# Fitting a nanobody to an S4 domain protein, change by change

The surface of this RNA-binding S4 domain-containing protein from Alphaproteobacteria mixes charged side chains with greasy ones across helices, strands and long loops. A binder has to cover the hydrocarbon while finding partners for the charges it takes out of water. No experiments were used here: every structure and every effect on binding is a computational prediction.

Target sequence: MAGDEKASLRIDKWLWYARFFKTRSIASTVCNGGRVRIGGKAVSKASQLIKPDDVLTFTQGANIRVVKILALGSRRGPAPEARELYEDLAPIDNQKSPKAVPIGNTAVRDMGAGRPTKKDRRDIDKLREAD

Starting nanobody: QVQLVESGGGLVQAGGSLRLSCTASGYGFFVEIMAWYRQAPGKERELVAAIKVTGRTIYADSVKGRFTISRDNTKNTVSLQMDSLKPEDTAVYYCNANVILRRTLEIEEFWGQGTQVTVSS

Predicted complex (target, then binder):
């Protein structure tokens, strides 16, 4: 069977094909609401085009999903077909952490002494925005 | 709550190797970026290497070609393989995690307690 190879696809349609959202309308709303990133850059429109190898970060219910696009797909198929469209880079966090002991106040953002330099903060920001 | 547990520091001769490890544990977050920083006495804390969940990395110029950062996304573990160590690499090495909080989607930064690496000539 001859396949139809596409160069790109709308992000909302792809999210629906991959079964991350039940309807395309929901996927569009999530994209337009600024809850999706491509390579660290926020998506502003549900019509944003994506392609294989793009990495998406988005919310699905209570979960943060990070996926690498493997294929664009041609339809919203059954779940096994949909799972082949992407690689899950961030397995869903499990609330069964073994008796995690709080690190106390080490969870603070900025305590002064020992802070990263401005250059290093910029380098981390660039890394976050890449891909 | 996030916990960062570091291991692997120690004393080594110049030219030797060490492997540092750090595991992030807890719930309610997604670890986007893990990094190693180091701080020698009297100096500013400096970035050594960082790795994003996608596998993309950055390195300080002073360690390129000698250090390799890697991560296991399933275990939220980051490692720093340090080869061809020099006395100038002597420092306290700190694990750092940039996480996205599940409830708020805010980005938060967490630090380990540090592990000493000492390279003798």
């Amino acid at each position: 069977m001859a396949g139809d190879e596409k160069a790109s696809l709308r992000i909302d349609k792809w999210l629906w094909y991959a079964r991350f959202f039940k309807t395309r309308s929901i996927a569009s709303t999530v994209c337009n609401g600024g809850r999706v990133r491509i390579g660290g850059k926020a998506v502003s429109k549900a019509s944003q085009l994506i392609k294989p190898d793009d990495v998406l970060t988005f919310t699905q219910g209570a979960n943060i999903r990070v996926v690498k696009i493997l294929a664009l797909g041609s339809r919203r198929g059954p779940a096994p077909e949909a799972r082949e469209l992407y690689e899950d880079l961030a397995p869903i966090d499990n609330q069964k952490s073994p008796k995690a002991v709080p690190i106390g106040n080490t969870a603070v953002r900025d305590m002064g002494a020992g802070r990263p330099t401005k250059k290093d903060r910029r380098d981390i920001d660039k890394l976050r925005e890449a891909d | 709550q996030v916990q960062l547990v570091e291991s692997g520091g120690g004393l080594v001769q110049a030219g030797g190797s060490l492997r540092l490890s750090c595991t992030a544990s807890g719930y309610g977050f997604f670890v986007e970026i893990m990094a190693w920083y180091r701080q020698a006495p009297g100096k500013e804390r400096e970035l050594v290497a960082a790795i994003k969940v996608t596998g993309r990395t950055i390195y300080a110029d002073s360690v390129k070609g000698r250090f390799t950062i890697s991560r296991d996304n399933t275990k939220n573990t980051v490692s720093l393989q340090m080869d061809s160590l020099k006395p100038e690499d002597t420092a306290v090495y700190y694990c750092n995690a940039n996480v996205i909080l599940r409830r708020t989607l805010e980005i938060e930064e967490f630090w380990g307690q540090g592990t000493q690496v000492t390279v003798s000539s």

Residues are numbered sequentially along each chain, without an antibody numbering scheme. Changes are always made in the binder, mostly in its three binding loops, CDR1 to CDR3. Each variant is compared with its parent, the best design up to that point.

## Glycine 26 to arginine, isoleucine 33 to threonine

In CDR1, Gly26 makes a backbone hydrogen bond to target Ser97, while Ile33 rests against Ile124, Leu127 and Arg128 on a target helix. The pair of changes is predicted to be harmful, and no reliable complex emerges. Threonine may cover that greasy patch poorly, but either change could be responsible.

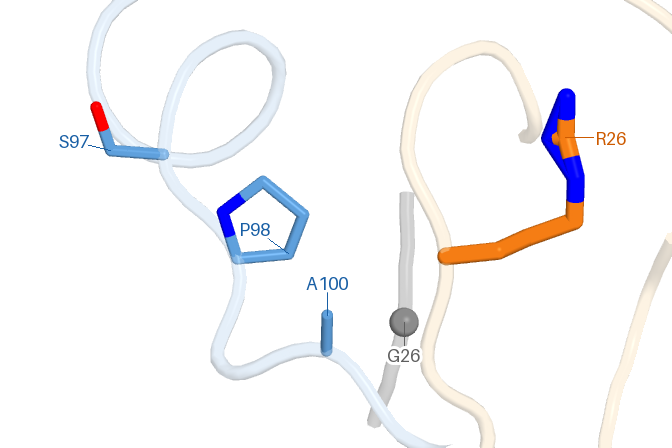
Glycine 26 to arginine near target Ser97, Pro98 and Ala100, with the old residue gray, the new one orange and the target blue, as in all close-ups. Dashes in these pictures mark polar contacts in a single prediction; a bond that most other predictions lack is treated as absent in the text.

## Isoleucine 33 to arginine, glutamate 108 to valine

Ile33 lies on the target helix, and Glu108 in CDR3 forms a salt bridge with target Arg109. Predicted binding is weaker, with an uncertain placement. Removing an ion pair and putting a positive charge beside target Arg128 are both plausible costs.

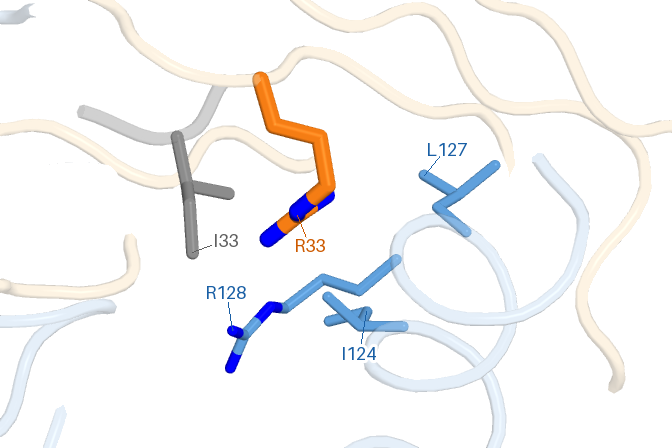
Isoleucine 33 to arginine, with target Ile124, Leu127 and Arg128.

## Threonine 54 to isoleucine

Thr54 in CDR2 hydrogen-bonds to target Asp131. The change is predicted to be harmless but no help, so the parent stays. Isoleucine touches target Val55 and Asp131, apparently trading a polar bond for packing of similar value.

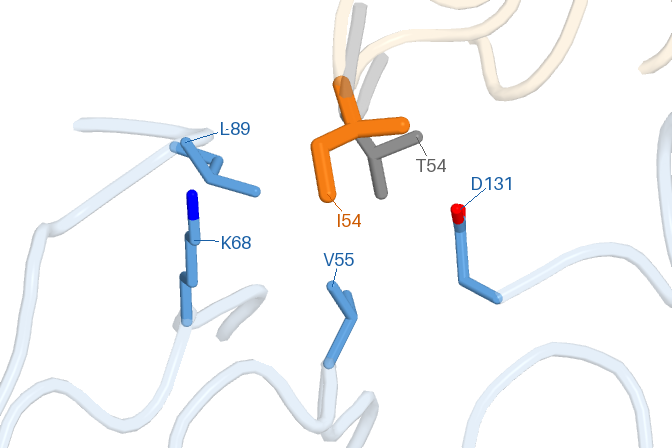
Threonine 54 to isoleucine, with target Val55, Lys68, Leu89 and Asp131.

## Glycine 28 to tyrosine, lysine 52 to valine

Gly28 in CDR1 has no lasting contact. Lys52 in CDR2 lies along target Leu127 and Arg128 and hydrogen-bonds to the backbone of Arg128 and Ala130. The calculation disfavors this variant and cannot place it reliably. With no contacts to inspect, the cause remains open.

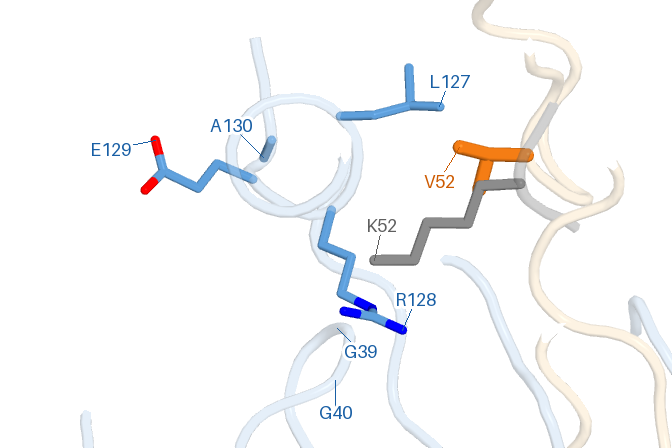
Lysine 52 to valine, with target Leu127 through Ala130.

## Tyrosine 27 to valine, lysine 52 to isoleucine

Tyr27 in CDR1 only grazes target Asn94 and Ser97, while Lys52 packs and hydrogen-bonds around target Arg128. Predicted binding is stronger, and this variant becomes the parent.

Val27 makes no consistent contact. Ile52 keeps the packing on Leu127 and Arg128, and binder Arg56 gains hydrogen bonds to the backbone of target Lys126 and Glu129. Isoleucine may supply the useful hydrocarbon without a charge to bury, although the two changes share the credit.

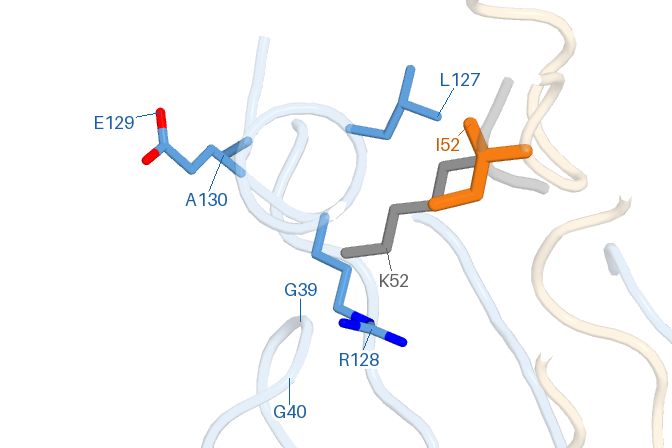
Lysine 52 to isoleucine, with target Leu127 through Ala130.

## Glycine 26 to glutamine

Gly26 offers target Ser97 a backbone hydrogen bond. Predicted binding is essentially unchanged, and glutamine is not adopted. It loses that bond and merely brushes target Asn94 and Gln95, suggesting that little depends on this contact.

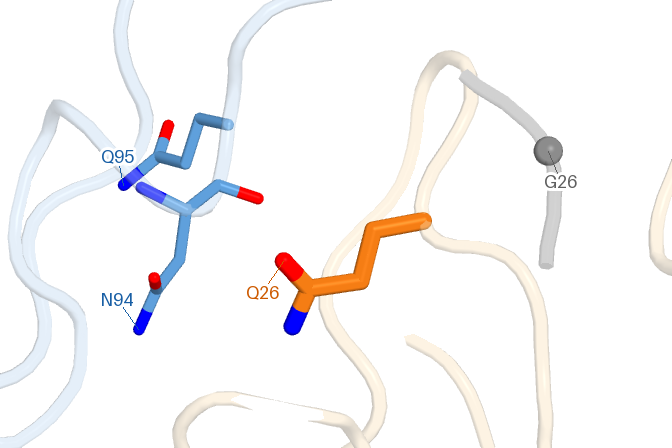
Glycine 26 to glutamine near target Asn94 and Gln95, with the parent overlaid on the variant's pose.

## Glutamate 32 to tyrosine

Glu32 in CDR1 lies against target Arg128 and forms a salt bridge with it. By the model, this variant is less likely to bind. Tyrosine still touches Arg128 and hydrogen-bonds to its backbone, but binder Ile52 loses contact with that arginine. A neutral ring seems a poor substitute for an opposite charge.

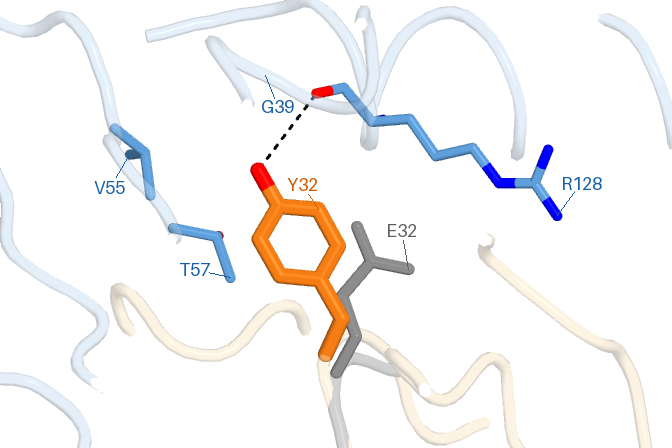
Glutamate 32 to tyrosine, with target Val55, Thr57 and Arg128.

## Valine 53 to histidine

Val53 in CDR2 touches target Leu89. The change is predicted to be very harmful, leaving no dependable pose. A larger, polar ring may not fit this small hydrophobic contact.

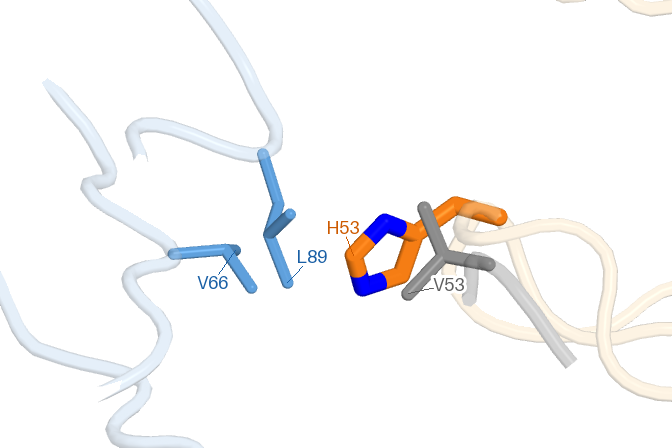
Valine 53 to histidine, with target Val66 and Leu89.

## Isoleucine 100 to lysine, arginine 102 to glutamine

These CDR3 residues sit by the target's strands, Ile100 on Thr57 and Arg102 on Ala62 and Ile64. The calculation strongly disfavors the pair and finds no convincing complex. Lysine may bring charge where hydrocarbon fits better, and glutamine has less reach than arginine, but their effects cannot be separated.

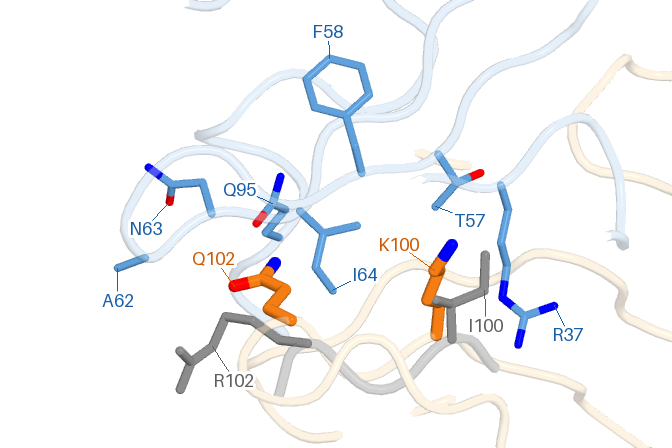
Isoleucine 100 to lysine and arginine 102 to glutamine, overlaid on the parent's pose, with target Thr57, Ala62 and Ile64.

## Isoleucine 52 to phenylalanine

Ile52 nestles against target Leu127 and Arg128. Predicted binding is much weaker, and the pose becomes uncertain. Both side chains are hydrophobic, so the ring's size and shape are the likely problem.

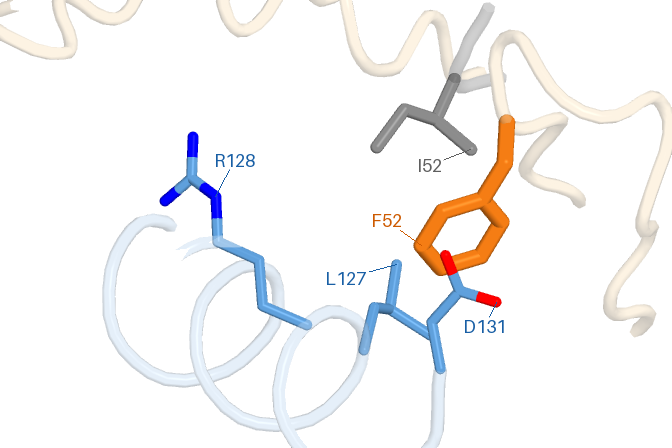
Isoleucine 52 to phenylalanine, with target Leu127, Arg128 and Asp131.

## Arginine 56 to lysine, asparagine 98 to glutamine

Arg56 in CDR2 touches target Leu127, bonds to the backbone of Lys126 and Glu129, and pairs with Asp131. Asn98 in CDR3 hydrogen-bonds to target Arg128. Together the changes are predicted to be helpful, and both carry forward.

Lys56 keeps all these contacts except the Lys126 bond, Gln98 still bonds to Arg128, and binder Arg102 gains a bond to the backbone of target Ala62. Both changes preserve the chemistry while adjusting its geometry, though the contacts do not clearly explain the gain.

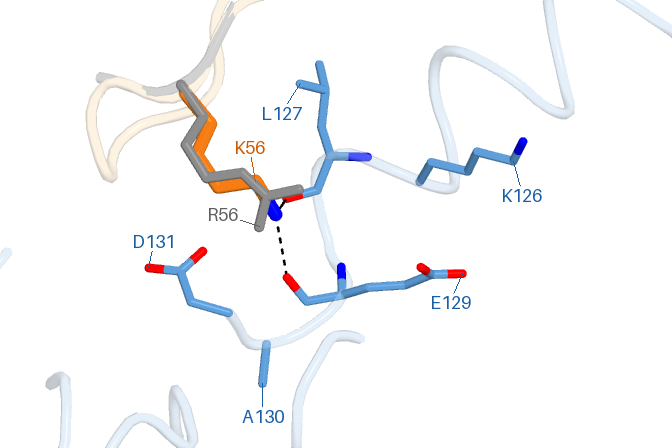
Arginine 56 to lysine, with target Lys126, Leu127, Glu129 and Asp131.

## Isoleucine 52 to serine, leucine 105 to phenylalanine

Ile52 covers target Leu127 and Arg128. Leu105 in CDR3 touches target Arg35 and Thr59 and makes a backbone hydrogen bond to Arg37. The calculation is indifferent to this pair, so the parent stands.

Phe105 spreads across target Arg35 to Arg37 and Thr57 to Thr59. Ser52 keeps Leu127, loses Arg128 and bonds to target Asp131, while binder Lys56 loses its links to Asp131 and Glu129. Gains and losses may be cancelling.

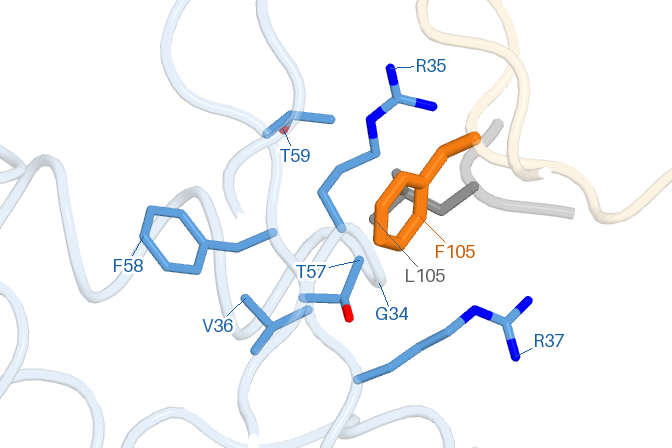
Leucine 105 to phenylalanine, with target Gly34 to Arg37 and Thr57 to Thr59.

## Isoleucine 107 to tryptophan

Ile107 in CDR3 makes only glancing contact with target Arg128. The model finds this variant far less likely to bind and gives no trustworthy pose. Tryptophan may crowd the interface or distort the loop: a light contact need not mean spare room.

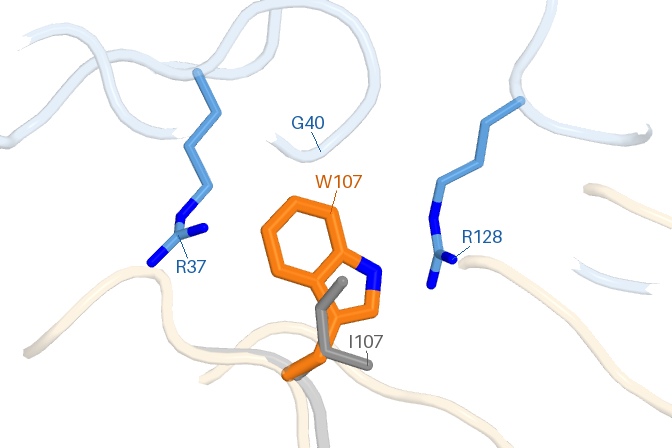
Isoleucine 107 to tryptophan, with target Arg37, Gly40 and Arg128.

## Phenylalanine 29 to leucine, isoleucine 33 to tyrosine

In CDR1, Phe29 skims target Ile64 and Ile33 sits on the target helix. Predicted binding is far weaker, with no settled arrangement. Every replacement of Ile33 has now fared poorly, suggesting a close hydrophobic fit, although each came with a second change.

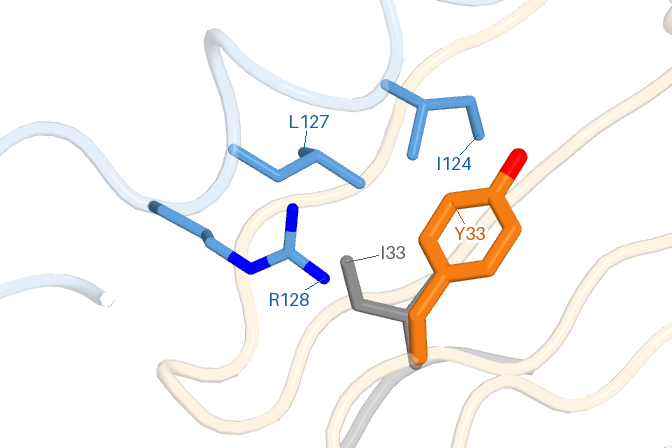
Isoleucine 33 to tyrosine, overlaid on the parent's pose, with target Ile124, Leu127 and Arg128.

## Glutamate 32 to arginine

Glu32 is the salt-bridge partner of target Arg128. Reversing its charge is strongly disfavored by the calculation, which no longer places the binder reliably. Repulsion between two arginines would explain why this costs more than tyrosine does.

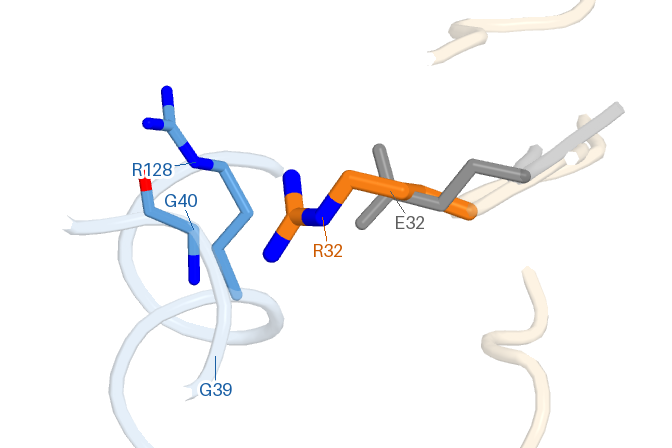
Glutamate 32 to arginine, with target Gly39, Gly40 and Arg128.

## Glutamate 109 to serine

Glu109 in CDR3 forms a salt bridge with target Arg121. This change is predicted to be highly harmful. Serine touches target Asp110 and shares a backbone hydrogen bond with it, but the ion pair is gone. Binder Ile33 also loses target Ile124, and binder Arg45 its bond to target Gly114, so the bridge may help position the wider interface.

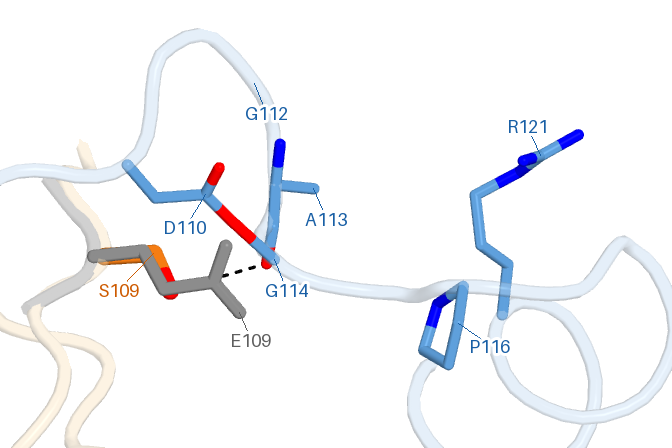
Glutamate 109 to serine, with target Asp110, Pro116 and Arg121.

## Leucine 105 to phenylalanine

Leu105 contacts target Arg35, Thr59 and the backbone-bonded Arg37, and this time Ile52 is left in place. Predicted binding is much stronger, and the variant becomes the parent.

Phe105 keeps the backbone bond and covers target Arg35, Val36, Arg37, Thr57, Phe58 and Ile64. Binder Ile100 shifts from target Thr57 to Ile64, and binder Phe30 gains target Gln95. A broad, flat ring seems to suit these strands. The result also implies that serine 52 cancelled this benefit in the earlier pair.

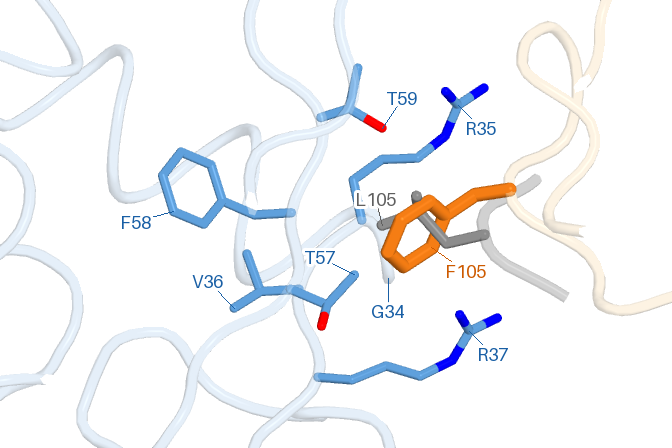
Leucine 105 to phenylalanine as a single change, with target Gly34 to Arg37 and Thr57 to Thr59.

## Phenylalanine 30 to valine, glutamate 32 to histidine

Phe30 in CDR1 spans target Ile64, Val66, Ala90 and Gln95, while Glu32 pairs with target Arg128. By the model, binding becomes much less likely. Val30 reaches only Ile64 and Val66, His32 touches Arg128 without a salt bridge, and binder Lys56 loses its links to target Glu129 and Asp131. Reduced packing and lost charge pairing may both contribute.

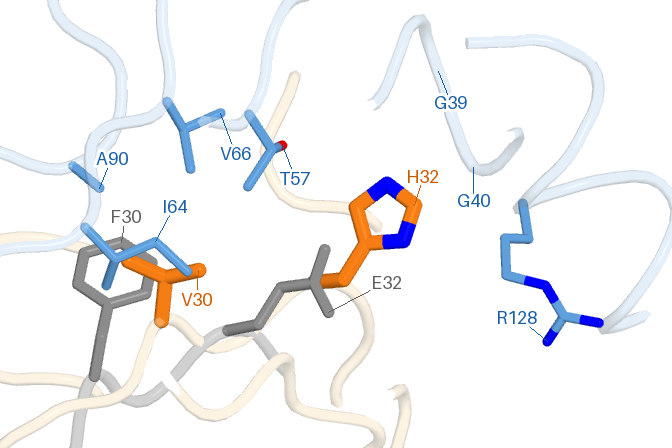
Phenylalanine 30 to valine and glutamate 32 to histidine, with target Ile64, Val66, Ala90 and Arg128.

## What the predictions favor at this site

The best design carries Val27, Ile52, Lys56, Gln98 and Phe105. Its predicted binding is much stronger than that of the starting nanobody, and its interface is modelled with confidence.

Final nanobody: QVQLVESGGGLVQAGGSLRLSCTASGVGFFVEIMAWYRQAPGKERELVAAIIVTGKTIYADSVKGRFTISRDNTKNTVSLQMDSLKPEDTAVYYCNAQVILRRTFEIEEFWGQGTQVTVSS

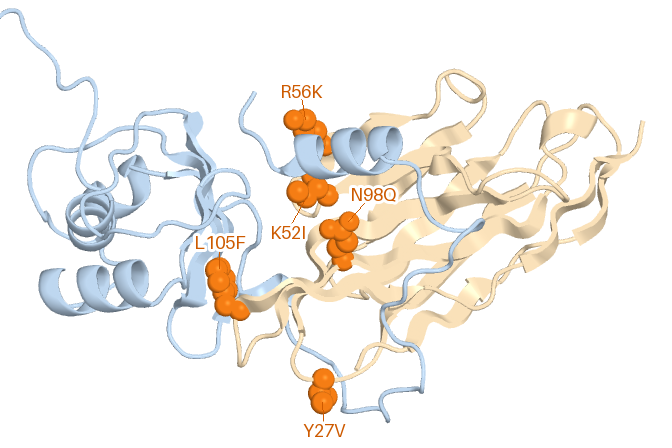
The final complex, with the target pale blue, the binder pale orange and the side chains that differ from the start as orange spheres.

Against the target helix bearing Ile124, Leu127 and Arg128, the predictions favor medium-sized aliphatic side chains: binder Ile33 and Ile52, alongside the untested Leu47 and Ile58. On the target's strands they favor aromatic coverage, clearly from binder Phe105 and probably from Phe30.

Around this packing, the model prefers matched polar partners. Target Arg128 takes an acid at binder position 32 and an amide at 98, and target Asp131 pairs with a positive side chain at 56. Binder Glu109 is worth keeping, although its bridge to target Arg121 is not evident in the final model.

Binder positions 26 and 54 each tolerate the single change tried there. The predictions argue against bulky rings at 52, 53 and 107, serine at 52, and removing the negative charge at 32 or 109, with a positive charge facing target Arg128 especially disfavored.